Side-chain swaps in a nanobody designed against a Serratia DUF1496 protein

The starting design was a 120-residue nanobody, modelled with all three CDRs and part of its framework against a largely β-stranded surface of a DUF1496 domain-containing protein from Serratia. All structures and binding outcomes were computed rather than measured.

Target sequence: MKATVLCITPSEEAVGYLTAGKQYDIESTCSDGKCVRVIDDQGDEISIFVDQSSYGKFRELPKL

Starting nanobody: QLQLVESGGGLVQPGGSLRLSCEASGFTFEDIIDAWYRQAPGKQRELVAFILFNGVTRYADSVKGRFTISRDNAKNTVYLQMNSLRPEDTAIYYCAKYVEDDSGRLDDYWGKGTPVTVSS

Predicted structure:
Amino acid sequence: MKATVLCITPSEEAVGYLTAGKQYDIESTCSDGKCVRVIDDQGDEISIFVDQSSYGKFRELPKL
Amino acid sequence: QLQLVESGGGLVQPGGSLRLSCEASGFTFEDIIDAWYRQAPGKQRELVAFILFNGVTRYADSVKGRFTISRDNAKNTVYLQMNSLRPEDTAIYYCAKYVEDDSGRLDDYWGKGTPVTVSS
Repeated sequence: MKATVLCITPSEEAVGYLTAGKQYDIESTCSDGKCVRVIDDQGDEISIFVDQSSYGKFRELPKL
Repeated sequence: QLQLVESGGGLVQPGGSLRLSCEASGFTFEDIIDAWYRQAPGKQRELVAFILFNGVTRYADSVKGRFTISRDNAKNTVYLQMNSLRPEDTAIYYCAKYVEDDSGRLDDYWGKGTPVTVSS
């Protein structure tokens, strides 16, 4: 089963490219294991530090 | 003591309906995500639906249009209304609650599950 990261609440700066309630497929894991890479709403790859992200609040969940 | 108790499962014919309930007690932290998972015999547990603190809901494609998740905060209860049930919906259904602790981390809590059998 493919894991995702759920955007619970995007930060104000991220509202234009991340959507509350949307699951983003995890494309890869950062080499230090502390972040995941996803494709945002605009098609750009970004890095999410799930426990403490400047993009907002996130949680890993299985894909629906 | 933190507890989640599912109820409402049982045996139902195809095309029938069931309403599952997940009653929470003992939680003092703010509720962030409420979810329903299911696991059929011999299969991996799968996420079925979730509802966020702000009311946003999402559903697996296999249940969209047939299942509805809702929450009654006054009763500390989350529901899964399951309509037009099919044999492939047969599974043990688990509720899960993701809550933010004092440090800002999300901890997950699970019920023991309620079995649902859809069979003629």

Numbering is sequential along each chain, and residues belong to the nanobody unless marked as the target's. Ile32, Ile33, Leu47, Phe50 and Phe53 covered a hydrophobic patch formed by target Leu6, Ile8, Leu61, Pro62 and Leu64. Glu100, Arg105 and Asp108 made salt bridges with target Lys57, Asp51 and Arg59, respectively. Each candidate was built on and compared with the best design so far, called the template.

The first candidate combined Y98R and L106F in CDR3. Tyr98 lay against target Arg59 and Leu61, while Leu106 touched that arginine and made a backbone hydrogen bond to it. Under these swaps, the interface was predicted to become far weaker. No reliable pose emerged. A positive charge beside target Arg59 may have been repelled, but the pair did not isolate either swap.

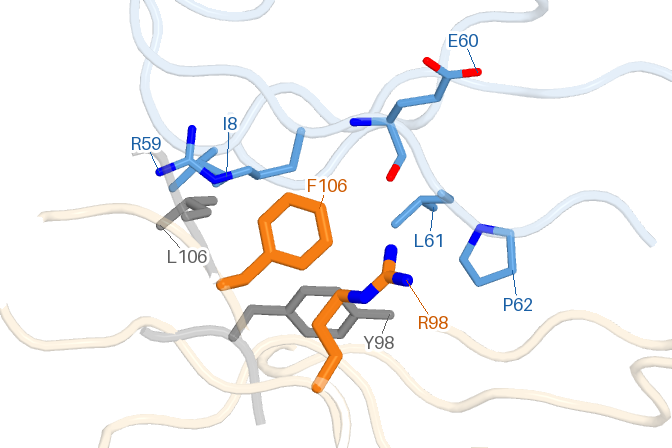
Y98R and L106F near target Arg59 and Leu61, with old side chains gray, new ones orange and target residues blue. The close-ups each come from a single predicted structure, whose polar contacts are dashed; the text goes by what most predictions agree on, which may be fewer bonds.

I32P replaced a CDR1 residue resting on target Ile8. The predicted effect was weaker binding. The complex could not be placed with confidence, perhaps because proline distorted the loop.

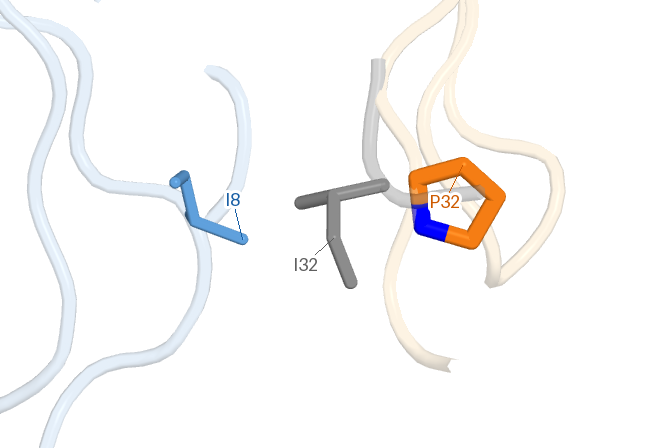
I32P beside target Ile8.

R58W altered a CDR2 arginine that hydrogen-bonded to the backbone of target Gly21. This candidate was predicted to bind far more weakly than the template. Its pose was uncertain, and a bulky ring may have suited that polar backbone poorly.

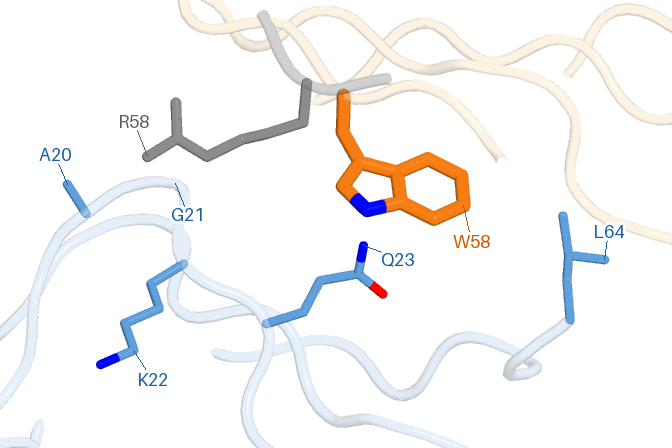
R58W near target Gly21 and Leu64.

F50V shortened a CDR2 side chain lying across target Leu6, Gln23, Leu61 and Leu64. The predictions suggested much poorer binding. They gave no dependable pose, and valine was probably too small to span the patch.

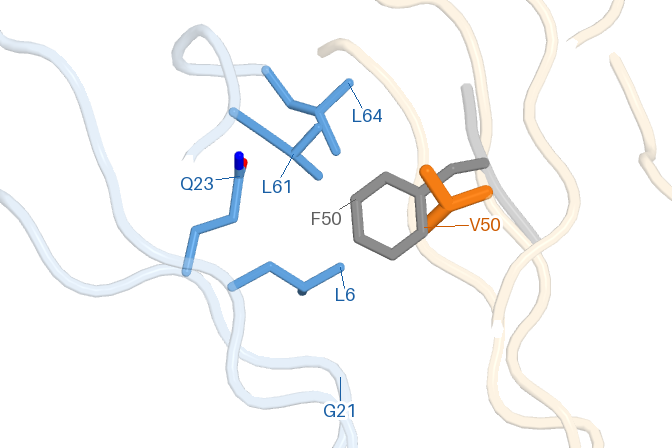
F50V among target Leu6, Gln23, Leu61 and Leu64.

V56I lengthened a CDR2 residue that only grazed target Gly21. With this swap, the modelled interface became far stronger, and the candidate became the template. Ile56 rested against target Ala20, suggesting that the extra carbon closed a gap at the edge of the site.

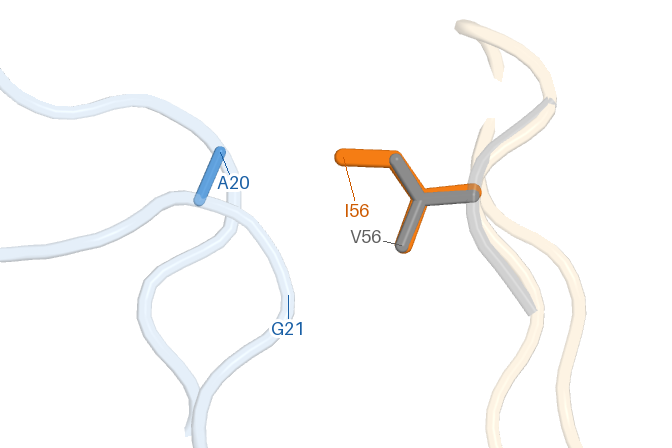
V56I beside target Ala20 and Gly21.

I33L and R58Q came together. Ile33 in CDR1 contacted target Leu6, Ile8 and Arg59, while Arg58 bonded to target Gly21 and also leaned on target Leu64. The expected effect on binding was negligible, and the template was kept. Leu33 met target Leu61 instead, Phe50 lost its contact there, and Gln58 only brushed the arginine's former partners. The hydrogen bond thus seemed dispensable, unless one swap offset the other.

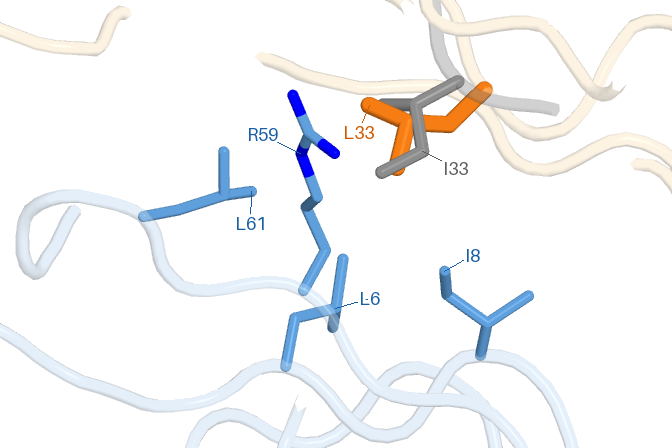
I33L among target Leu6, Ile8, Arg59 and Leu61.

F50L was paired with Y59F in CDR2. Phe50 spanned the target's leucine patch, whereas Tyr59 scarcely reached target Leu64. Predicted binding was far weaker than the template's. Leu50 retained only target Leu64 and Phe59 stayed marginal, so lost coverage at position 50 was a plausible, though unisolated, cause.

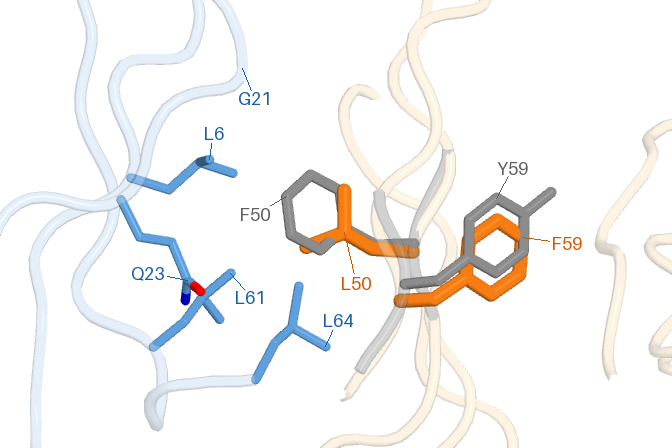
F50L and Y59F near target Leu6, Leu61 and Leu64.

L106F was then tried alone, replacing a leucine that lay against target Arg59. Modelling suggested essentially unchanged binding, and the swap was not kept. Phe106 added a contact with target Ile8 without evident benefit. This tolerance pointed to Y98R as the first candidate's liability, although the templates differed.

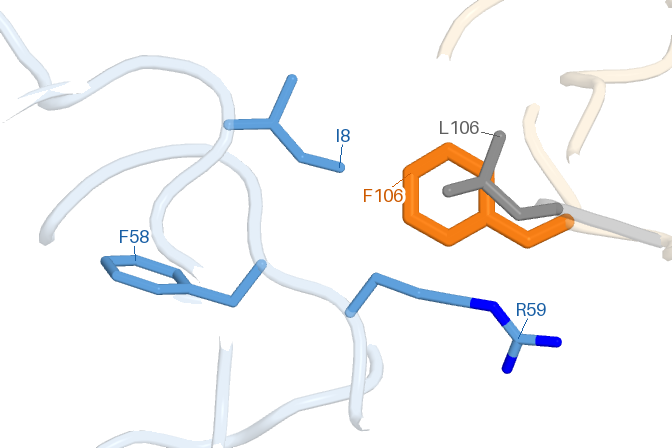
L106F near target Ile8, Phe58 and Arg59.

R58L replaced the arginine contacting target Gly21 and Leu64. Under this swap, the computed interface became far weaker. No convincing pose was found. With tryptophan also disfavored and glutamine tolerated in a pair, the position appeared to prefer a polar side chain.

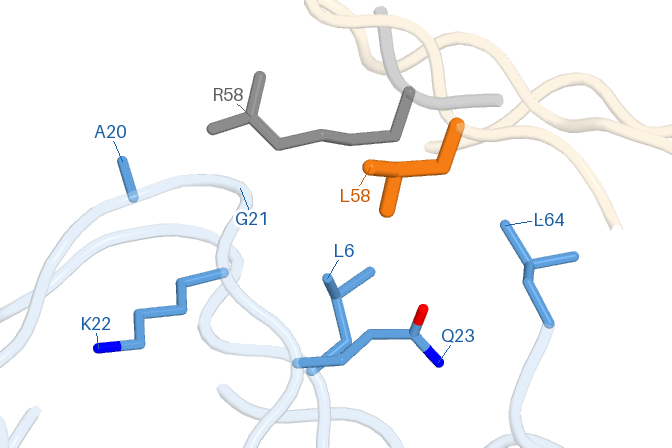
R58L near target Gly21 and Leu64.

F50Y and I56L changed the ring on the target's leucine patch and the isoleucine on target Ala20. The expected result was much weaker binding. Yet both residues kept their partners, and Tyr50 added a hydrogen bond to the backbone of target Gly21. The contacts did not explain the loss.

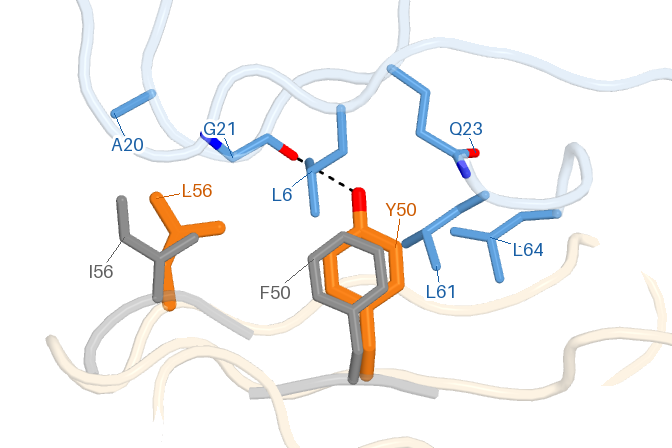
F50Y and I56L near target Leu6, Ala20, Gly21 and Leu61.

L106V trimmed the side chain next to target Arg59. This candidate was expected to bind about as strongly as the template, which stayed in place. Val106 kept the contact, so a smaller residue apparently sufficed.

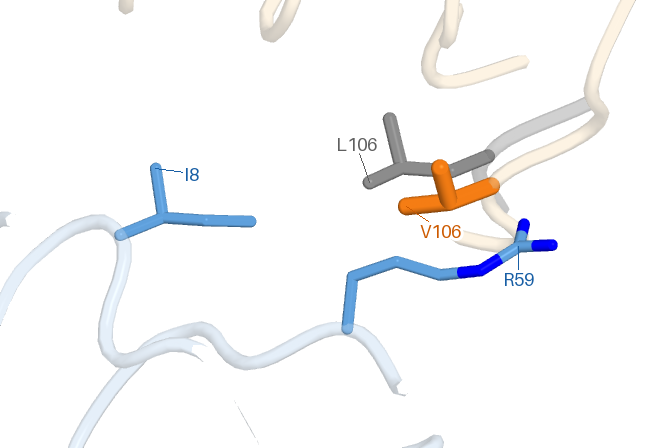
L106V near target Ile8 and Arg59.

I33W enlarged the residue seated among target Leu6, Ile8 and Arg59. The predictions indicated far poorer binding. The pose was unresolved, possibly because the indole could not fit between those side chains.

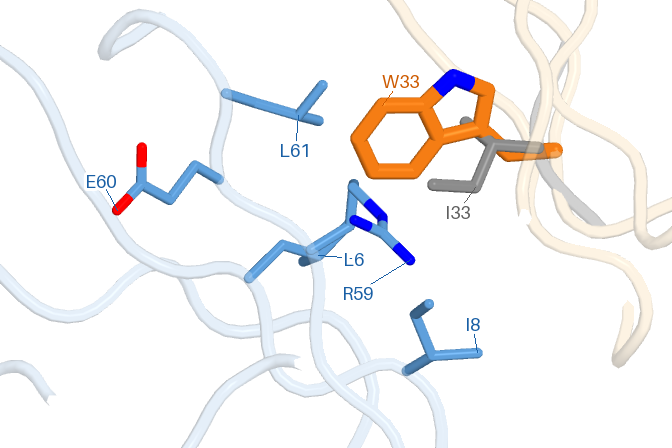
I33W laid onto the earlier design's pose, near target Leu6, Ile8 and Arg59.

F50P exchanged the ring covering target Leu6, Gln23, Leu61 and Leu64 for proline. With it, the interface was predicted to weaken greatly. No trustworthy pose remained. Proline offered little surface and may also have disturbed the nanobody's backbone.

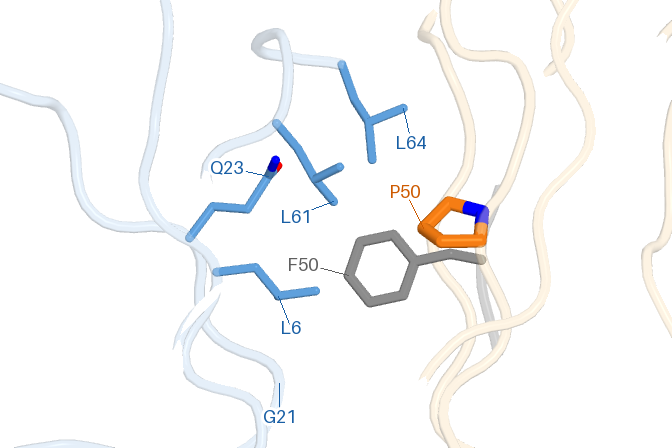
F50P among target Leu6, Gln23, Leu61 and Leu64.

R105S changed a CDR3 arginine that had no persistent target contact in this template. Binding was expected to be neither stronger nor weaker, and the swap was set aside. Ser105 also lacked a steady partner, suggesting that the starting design's salt bridge to target Asp51 was not essential.

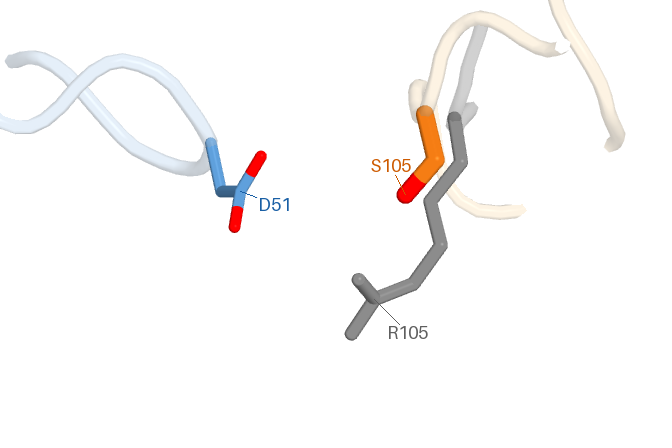
R105S with target Asp51.

F50L returned alongside Y98H, altering the ring over the target's leucine patch and a tyrosine against target Leu61. The candidate was computed to bind far more weakly than the template. Leu50 again held only target Leu64, while His98 kept target Leu61. Elsewhere, Ile32 lost target Ile8, and Gln44 gained a hydrogen bond to the backbone of target Met1. The recurring loss of coverage cast suspicion on F50L, though it was never tested alone.

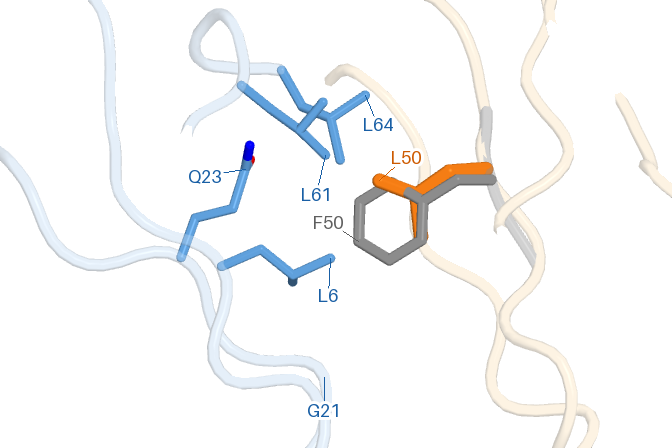
F50L among target Leu6, Gln23, Leu61 and Leu64.

L106I moved the branch point of the side chain touching target Arg59. The predictions suggested better binding, and this candidate became the template. Ile106 contacted target Lys57 and Arg59 and regained the backbone hydrogen bond to the latter. Isoleucine may have combined a preference for extended backbone with a reach that valine lacked.

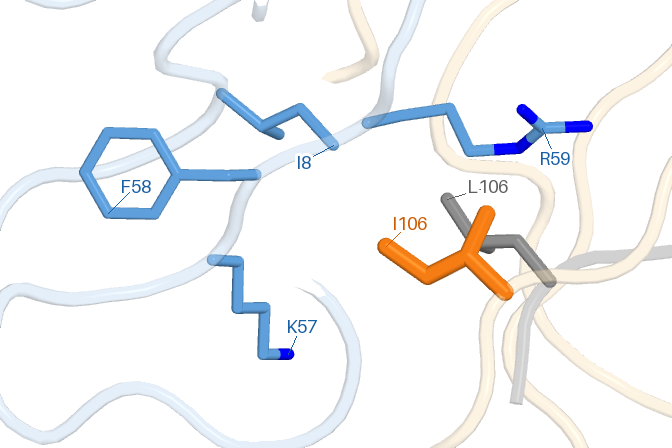
L106I near target Lys57, Phe58 and Arg59.

L52Y was combined with R105H. Leu52 in CDR2 lightly touched target Leu6, Cys7, Ile8 and Gly21, and in this template Arg105 formed a salt bridge with target Asp51. Under these swaps, the modelled interface became far weaker. The pose was undetermined. Crowding by tyrosine seemed plausible, given the earlier tolerance at position 105, but the effects were not separated.

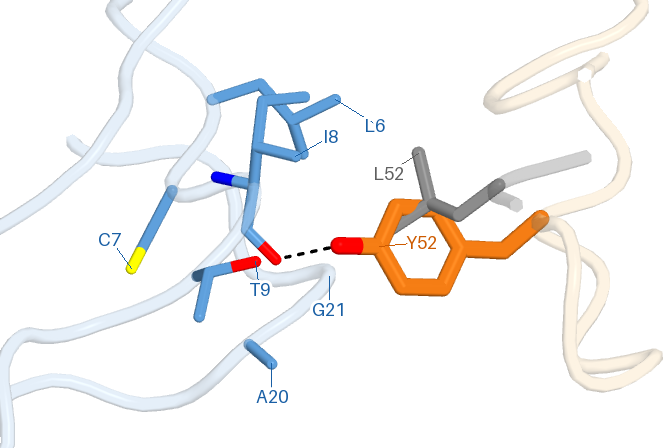
L52Y near target Leu6, Cys7, Ile8 and Gly21.

D31S and F53Y changed a CDR1 aspartate with no stable target partner and a CDR2 ring resting on target Ile8. The predicted effect was stronger binding, and both swaps were kept. Tyr53 preserved the ring's contact and added a hydrogen bond to target Thr9, Ser31 remained unengaged, and Arg58 lost its packing against target Leu64. The new bond offered a reasonable explanation, although D31S could have contributed.

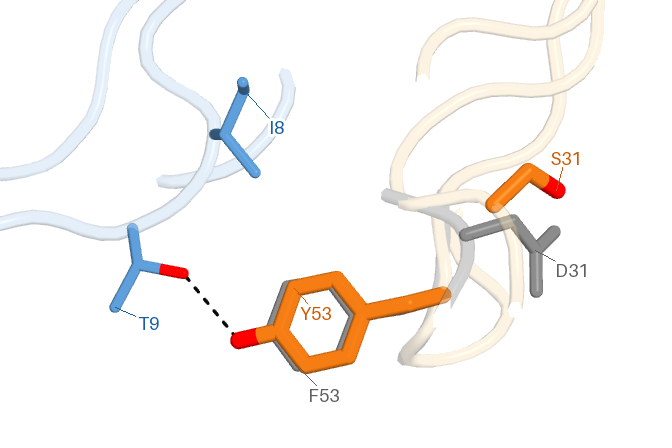
D31S and F53Y near target Ile8 and Thr9.

That candidate was the best overall. It carried D31S, F53Y, V56I and L106I, had a confidently modelled interface, and was predicted to bind far better than the starting design.

Final nanobody: QLQLVESGGGLVQPGGSLRLSCEASGFTFESIIDAWYRQAPGKQRELVAFILYNGITRYADSVKGRFTISRDNAKNTVYLQMNSLRPEDTAIYYCAKYVEDDSGRIDDYWGKGTPVTVSS

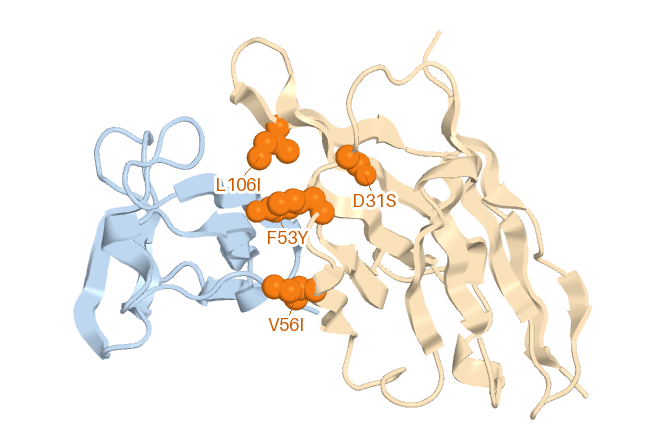
The final complex, with the target pale blue, the nanobody pale orange and side chains differing from the start as orange spheres.

Taken together, the predictions favored a binder that covered the target's hydrophobic strands with closely fitted side chains. Phe50 spanned target Leu6, Gln23, Leu61 and Leu64, and every candidate replacing it fared far worse. Ile32 and Ile33 covered target Ile8, while framework Tyr37, Leu47 and Ala60 met the stretch from target Leu61 to Leu64. In CDR3, Tyr98 lay on target Arg59 and Leu61, and the acidic Glu100 and Asp108 paired with target Lys57 and Arg59.

Around this core, the predictions favored isoleucine at 56 against target Ala20, isoleucine at 106 along target Arg59, a polar residue at 58 and, in company with Ser31, tyrosine at 53 reaching target Thr9. They disfavored proline at 32, tryptophan at 33 and hydrophobic residues at 58. Less directly, since the evidence came from paired swaps, they also argued against arginine at 98 and tyrosine at 52.